Substitutions in a minibinder against a DCL family protein

The surface that concerns us is a patch of loops, bordered by helix and strand, on a DCL family protein from Betaproteobacteria. An 89-residue helical minibinder was modelled against it. Every structure and binding change I describe was computed, and none was measured.

The target sequence: MARKKPIVLETISFDTQTLALNFFHEMLQRYVPGEQVMPEDTLHLAELFKRHPTYLSKVGPGVKYFEVMPEQFNSQCFCAVLNDGTKEGFSYRKCVTQKGD

The starting binder: MSAEQQLTVLRAALRRVVRRRGLPPGRRRAAAAGFRAARRAARRGRSFEEMVEAVGEYLLPEERRLFEELAERAERRVERAYAEFDRSQ

Predicted structure:
Amino acid sequence: MARKKPIVLETISFDTQTLALNFFHEMLQRYVPGEQVMPEDTLHLAELFKRHPTYLSKVGPGVKYFEVMPEQFNSQCFCAVLNDGTKEGFSYRKCVTQKGD
Amino acid sequence: MSAEQQLTVLRAALRRVVRRRGLPPGRRRAAAAGFRAARRAARRGRSFEEMVEAVGEYLLPEERRLFEELAERAERRVERAYAEFDRSQ
């Protein structure tokens, strides 16, 4: 088998990057814009968010909860709603890959 | 809304019915069957209203009333969200 890069979170682990990408893609597709992410999904999403390349600048005063927000081309993304009311959209793909772009 | 977004709206509404009414496993299975019926309707090109009706056939009257209310609210929320996003561009 080709070498794989596992993704290990506090709450869940994946043998490969592709498995993690599929998991969070399917999670995102369970919501519509404006919906708050459910507690079960929040556990995994919070740990994923910590991997984001600019996590320290995005997390600000701390995450209160997550939701889903609209994006370009009728797409959507996860959004961290911070304790000061600020909303920070983020890419789960960047969290998994830890790469810019 | 795309068919995929419509199905997402219906799934979200059903999830809320399950949680708000505390549905037991048998009723959850009925709701899941309802969602599969909506997915079939979507593949046949049916309208959102027809998809809602397809789900409703698997629900008890009080479950159906709540579901329809939640689906309509979620649809409007999605429409507003994209309208606001488009205005912010």
């Amino acid at each position: 088998m080709a070498r794989k890069k596992p993704i290990v979170l506090e709450t869940i682990s994946f043998d490969t990057q592709t498995l993690a990408l599929n998991f969070f893609h399917e999670m995102l597709q369970r919501y519509v814009p404006g919906e708050q992410v459910m507690p079960e999904d929040t556990l995994h999403l919070a740990e994923l968010f910590k991997r984001h390349p600019t996590y320290l600048s995005k997390v600000g005063p701390g995450v209160k909860y997550f939701e889903v927000m609209p994006e370009q081309f009728n797409s959507q993304c996860f959004c961290a709603v911070l304790n000061d009311g600020t909303k920070e959209g983020f890419s789960y793909r960047k969290c998994v890959t830890q790469k810019g772009d | 809304m795309s068919a995929e977004q419509q199905l997402t709206v219906l799934r979200a509404a059903l999830r809320r019915v399950v949680r708000r009414r505390g549905l037991p496993p048998g009723r959850r299975r009925a709701a899941a069957a309802g969602f599969r019926a909506a997915r079939r309707a979507a593949r046949r090109g049916r309208s959102f209203e027809e998809m809602v009706e397809a789900v409703g056939e698997y629900l008890l009257p009080e479950e159906r009333r709540l579901f329809e209310e939640l689906a309509e609210r979620a649809e409007r929320r999605v429409e507003r969200a994209y309208a606001e996003f488009d205005r912010s561009q």

The binder presented two helices. From helix 1, Q5, T8, R15 and R19 reached the target's R30, V32, E35, M38 and N74. From helix 4, R77, V78, A81, Y82 and F85 covered the target's loop from V32 to G34 and its stretch from P70 to S75. Each variant was made from the best design so far and compared with it.

Looking at Q5T in helix 1, the predicted binding verdict was unfavorable. The glutamine had hydrogen-bonded to the backbone of target N74, and with threonine the binder could not be placed reliably. The shorter, branched side chain may have lacked the necessary reach.

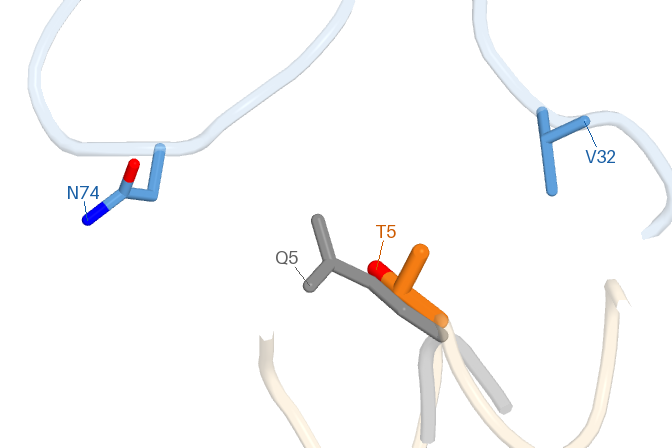
Q5T is shown near target V32 and N74, with the old side chain gray, the new one orange and target residues blue. These views use one predicted model apiece and draw its polar contacts as dashes; only those that persist from model to model count as bonds in the text.

When introduced into helix 4, F85N was predicted to impair binding. The phenylalanine had rested against target P70, E71 and Q72, and without it the binding position became uncertain. A small polar amide probably could not replace that broad nonpolar face.

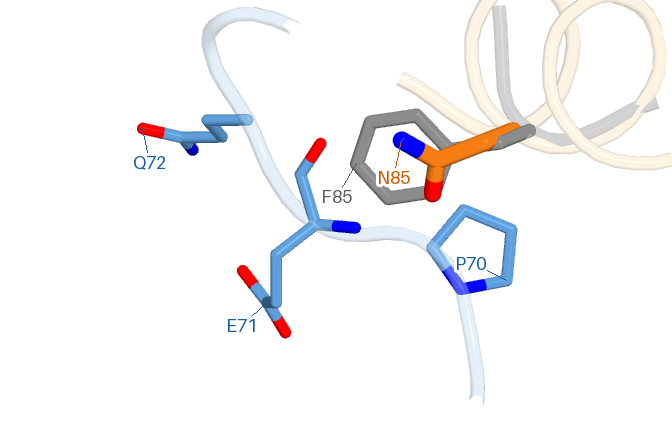
F85N is laid onto the earlier pose beside target P70, E71 and Q72.

My guess from the modelling was that R19F with A81G weakened binding. Binder R19 had touched target M38, and binder A81 had touched target P70, but the variant gave no dependable complex. Glycine removes a methyl group and tends to loosen a helix, though I could not assign the loss to either substitution alone.

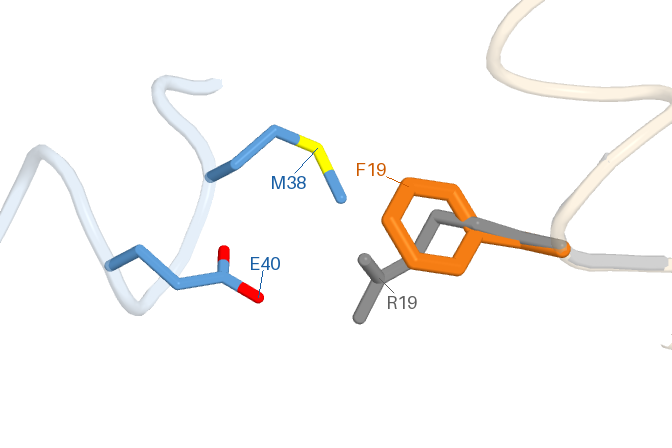
R19F is laid onto the earlier pose near target M38 and E40.

My read on Q5M was probably no real difference in predicted affinity. Methionine traded the hydrogen bond to target N74 for packing against target P33, while the salt bridge to target E35 passed from binder R15 to R77. Set beside threonine, this suggested that a long, flexible side chain mattered more than that particular bond. The glutamine stayed.

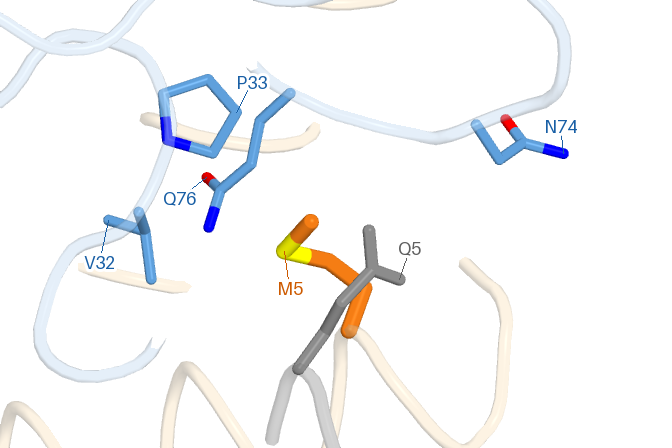
Q5M is shown with target V32, P33, N74 and Q76.

For binding to the target, Y82Q in helix 4 was computed to be detrimental. The tyrosine had lain against target P33, P70 and N74 and hydrogen-bonded to the backbone of N74 and S75. Glutamine can form hydrogen bonds too, but it has no ring to set against prolines, which may explain why no convincing arrangement emerged.

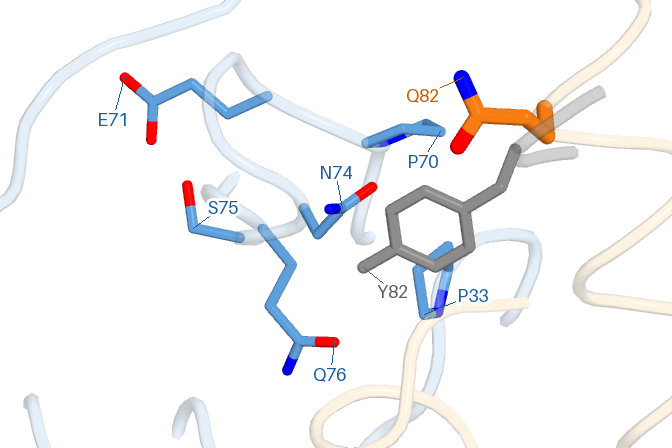
Y82Q is shown among target P33, P70, N74 and S75.

Then came R77V with V78W in the binder, a pair that weakened predicted binding. The arginine had contacted target G34 and the valine target V32, and afterward the docking was unreliable. Tryptophan may have been too bulky so close to the loop, but losing the arginine could also have contributed.

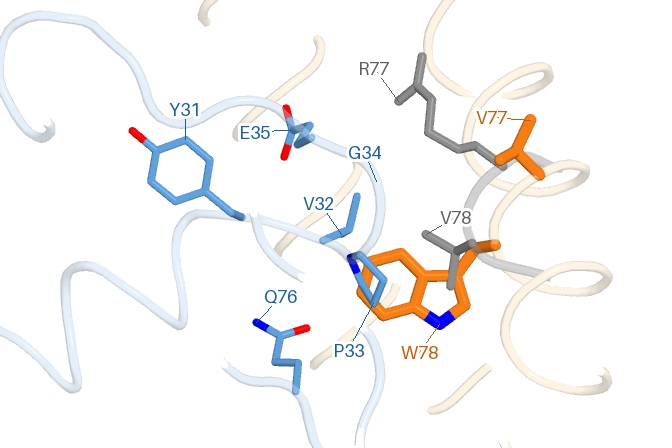
R77V and V78W are laid onto the earlier pose along target residues Y31 through E35.

Looking at Y82S, the computed verdict on binding was unfavorable, and the binder found no well-defined position. Serine kept a hydroxyl, but presumably held it too close to the helix to reach the target backbone at N74 and S75, while leaving the target's two prolines poorly covered.

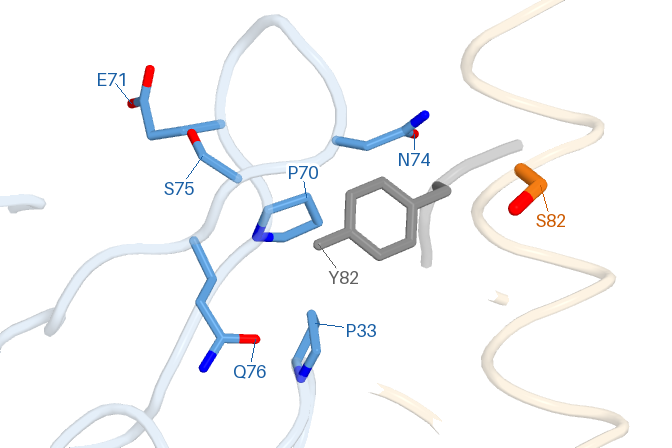
Y82S is laid onto the earlier pose near target P33, P70, N74 and S75.

When introduced at the same position, Y82I impaired modelled binding, again with no trustworthy placement. Hydrophobic character alone apparently did not satisfy target P33 and P70. The three replacements together suggested that tyrosine suited this spot by combining a flat ring with a polar tip. The starting binder remained the best design so far.

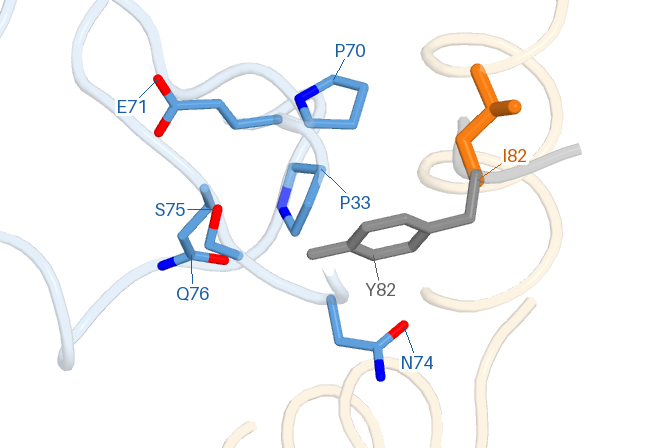
Y82I is shown among target P33, P70, N74 and S75.

My expectation from the calculation was that R19Y strengthened binding greatly. This helix 1 position left target M38 and settled against target R30, where an aromatic ring could plausibly make a cation–pi interaction. Elsewhere, binder E4 met target N74 and binder R11 hydrogen-bonded to target Q29, while binder T8 left target V32 and binder R15 lost its bond to the R30 backbone. R19Y was carried forward.

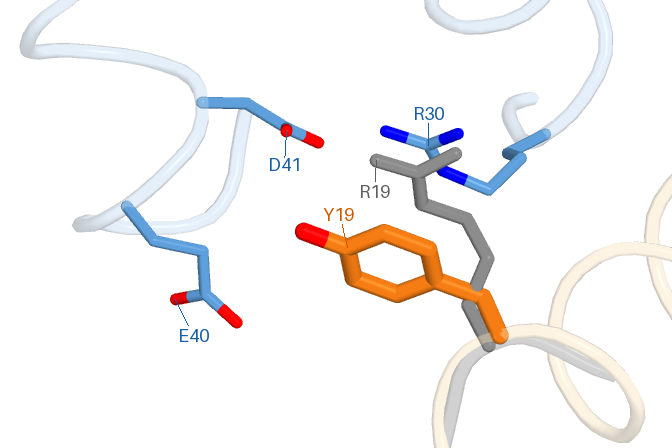
R19Y is shown with target R30, E40 and D41, the old binder laid onto the new pose.

My read on A12D in helix 1 was a probable loss in predicted affinity. The alanine had just grazed target residues Q29 through V32. Aspartate put a negative charge near target E35, and the binder shifted, with its E4 and Q5 leaving target N74 for other partners. Charge repulsion was a likely cause, and the alanine stayed.

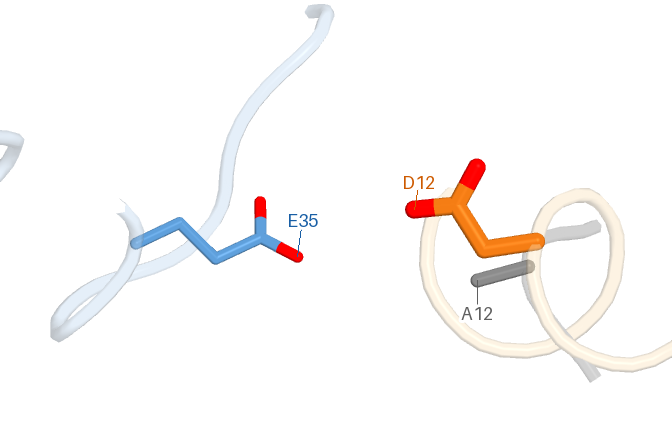
A12D is shown near target E35, the old binder laid onto the new pose.

For predicted binding, R16T with V78A was beneficial. In helix 1, threonine kept the arginine's hydrogen bond to the backbone of target R30 but gave up a salt bridge with target E35. In helix 4, alanine still touched target V32. Binder V9 and A12 gained packing against target V32 and R30, respectively, and binder T8 replaced Q5 in bonding to target N74. Smaller side chains may have let the helices sit more snugly, though neither substitution was tested alone. Both were carried forward.

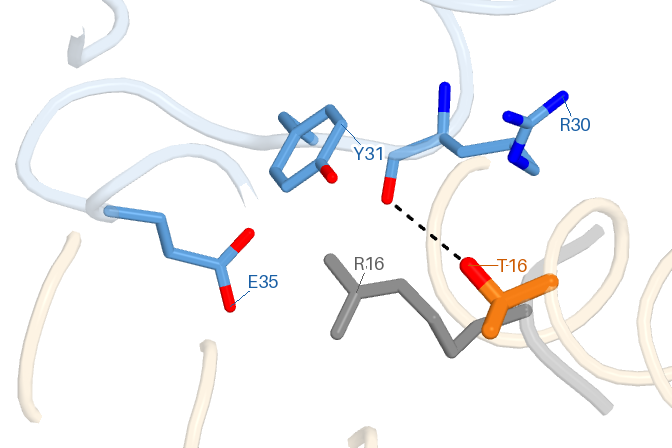
R16T is shown with target R30, Y31 and E35.

Next was E4N, near the binder's amino terminus, which left predicted binding about as it was. Glutamate had only brushed target N74, and asparagine made no lasting contact, so there seemed little to lose at this edge. The glutamate was retained.

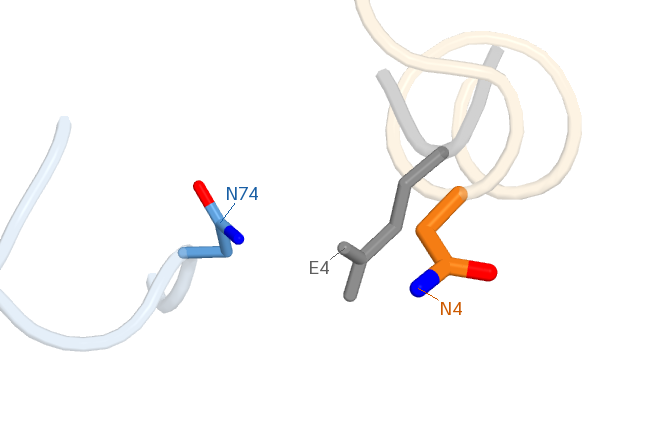
E4N is shown beside target N74.

Looking at Q89V, at the binder's other end, the predicted verdict was unfavorable. Glutamine had lightly touched target Q72, whereas valine had no consistent partner. The hydrogen bond to target N74 also moved from binder T8 back to Q5. These small changes did not really explain the loss, and Q89 stayed.

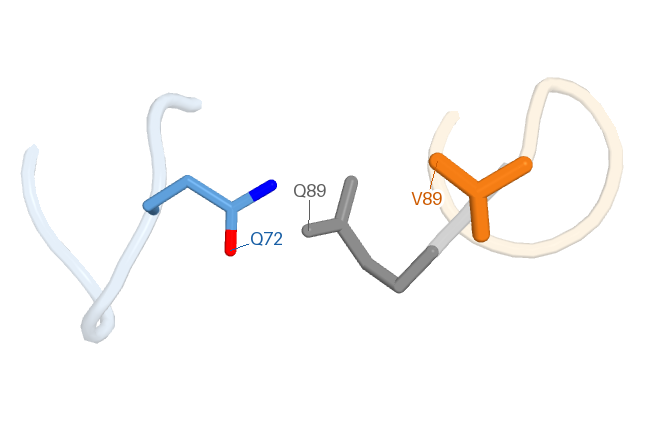
Q89V is shown beside target Q72.

When introduced into this binder, E4S had essentially no effect on computed binding. Serine turned a glancing contact with target N74 into hydrogen bonding through both backbone and side chain. Such bonds at an interface rim may merely replace bonds to water. The substitution was not kept.

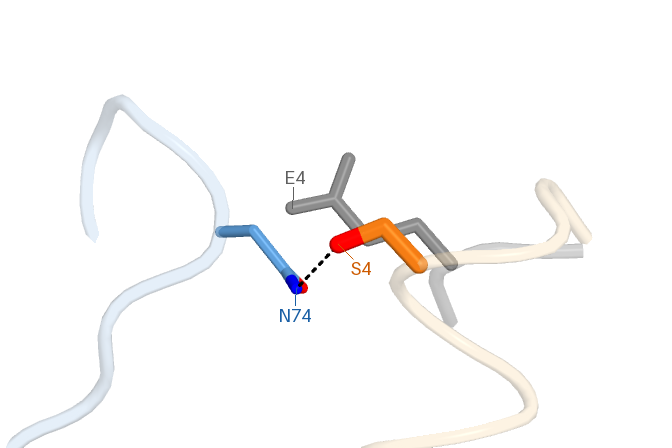
E4S is shown beside target N74.

My guess from the prediction was that A12L weakened binding severely. The alanine by now sat against target R30 and Y31, and with leucine no reliable complex formed. Taken with the aspartate result, this suggested a close approach to the target with room for little more than a methyl group. Alanine was retained.

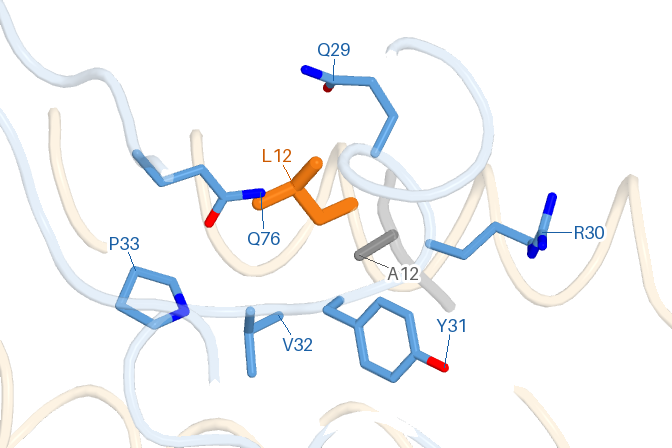
A12L is shown with target residues Q29 through P33 and Q76.

My read on Y19Q was a large loss in predicted affinity. Glutamine still lay against target R30 and even added a hydrogen bond to it, so I inferred that tyrosine's broad ring was worth more than a polar contact. The earlier phenylalanine here had come with A81G and was no clean test of that idea. Tyrosine stayed.

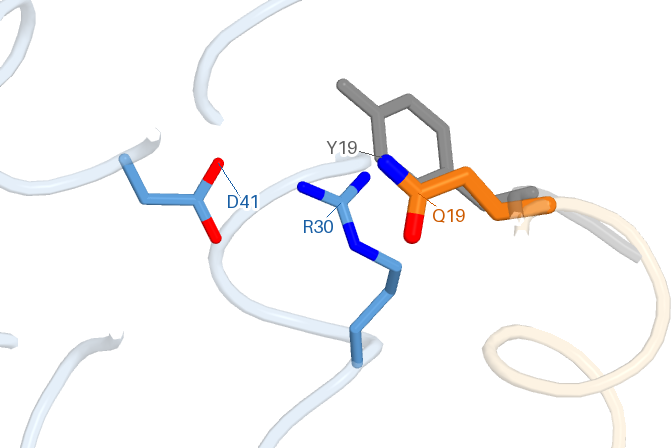
Y19Q is shown with target R30 and D41.

For binding to the target, A74K in helix 4 was predicted to be beneficial. Alanine had touched only target V32. Lysine kept that contact, lay along target E35 and formed a salt bridge with it, and hydrogen-bonded to the backbone of target R30. Its hydrocarbon stem and charged tip seemed well matched to a nonpolar residue next to an acidic one. A74K was carried forward.

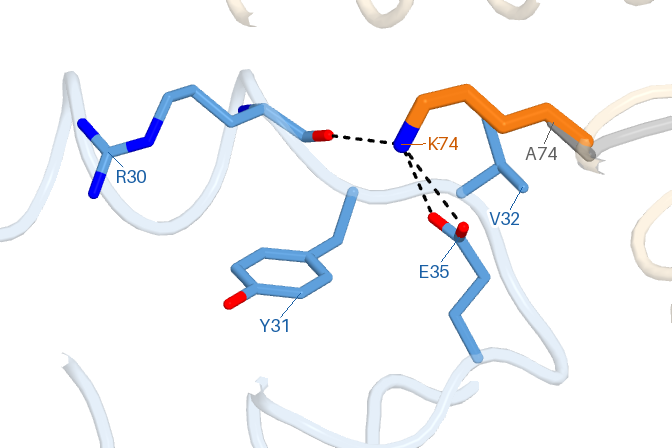
A74K is shown with target R30, Y31, V32 and E35.

The best design overall thus carried R16T, R19Y, A74K and V78A. It ranked far above the start in predicted binding, and its interface was modelled with confidence.

Its sequence: MSAEQQLTVLRAALRTVVYRRGLPPGRRRAAAAGFRAARRAARRGRSFEEMVEAVGEYLLPEERRLFEELAERKERRAERAYAEFDRSQ

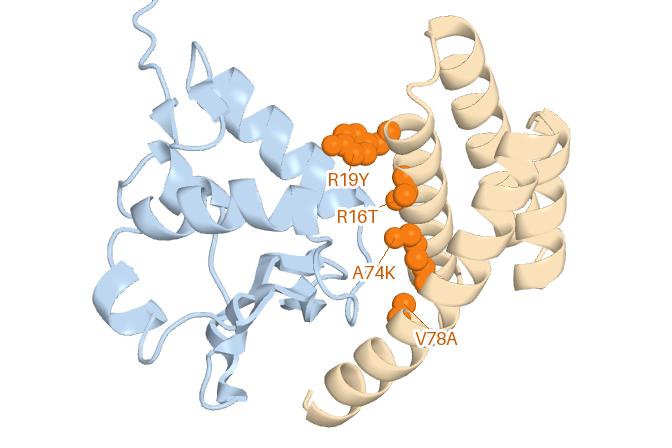
The final complex is shown with the target pale blue, the binder pale orange and the side chains that differ from the start as orange spheres.

So what did this target want from a binder? The predictions favored three aromatic anchors: binder Y19 against target R30, binder Y82 against target P33 and P70, and binder F85 across target P70 to Q72. Around the target's R30 to V32 they favored small binder side chains, most clearly A12, with T16 and A78 supported only as a pair. They also favored a long, positively charged side chain at binder position 74, reaching past target V32 to E35.

The predictions argued against replacing those rings with nonaromatic residues, putting bulk or negative charge at binder position 12, or placing threonine at 5 or valine at 89. Tryptophan at 78 and glycine at 81 were suspect, though neither was tested alone. Extra hydrogen bonds at the rim brought no predicted gain, so the priorities they pointed to were ring packing, a close fit against the target's loop, and a charge that complemented its E35.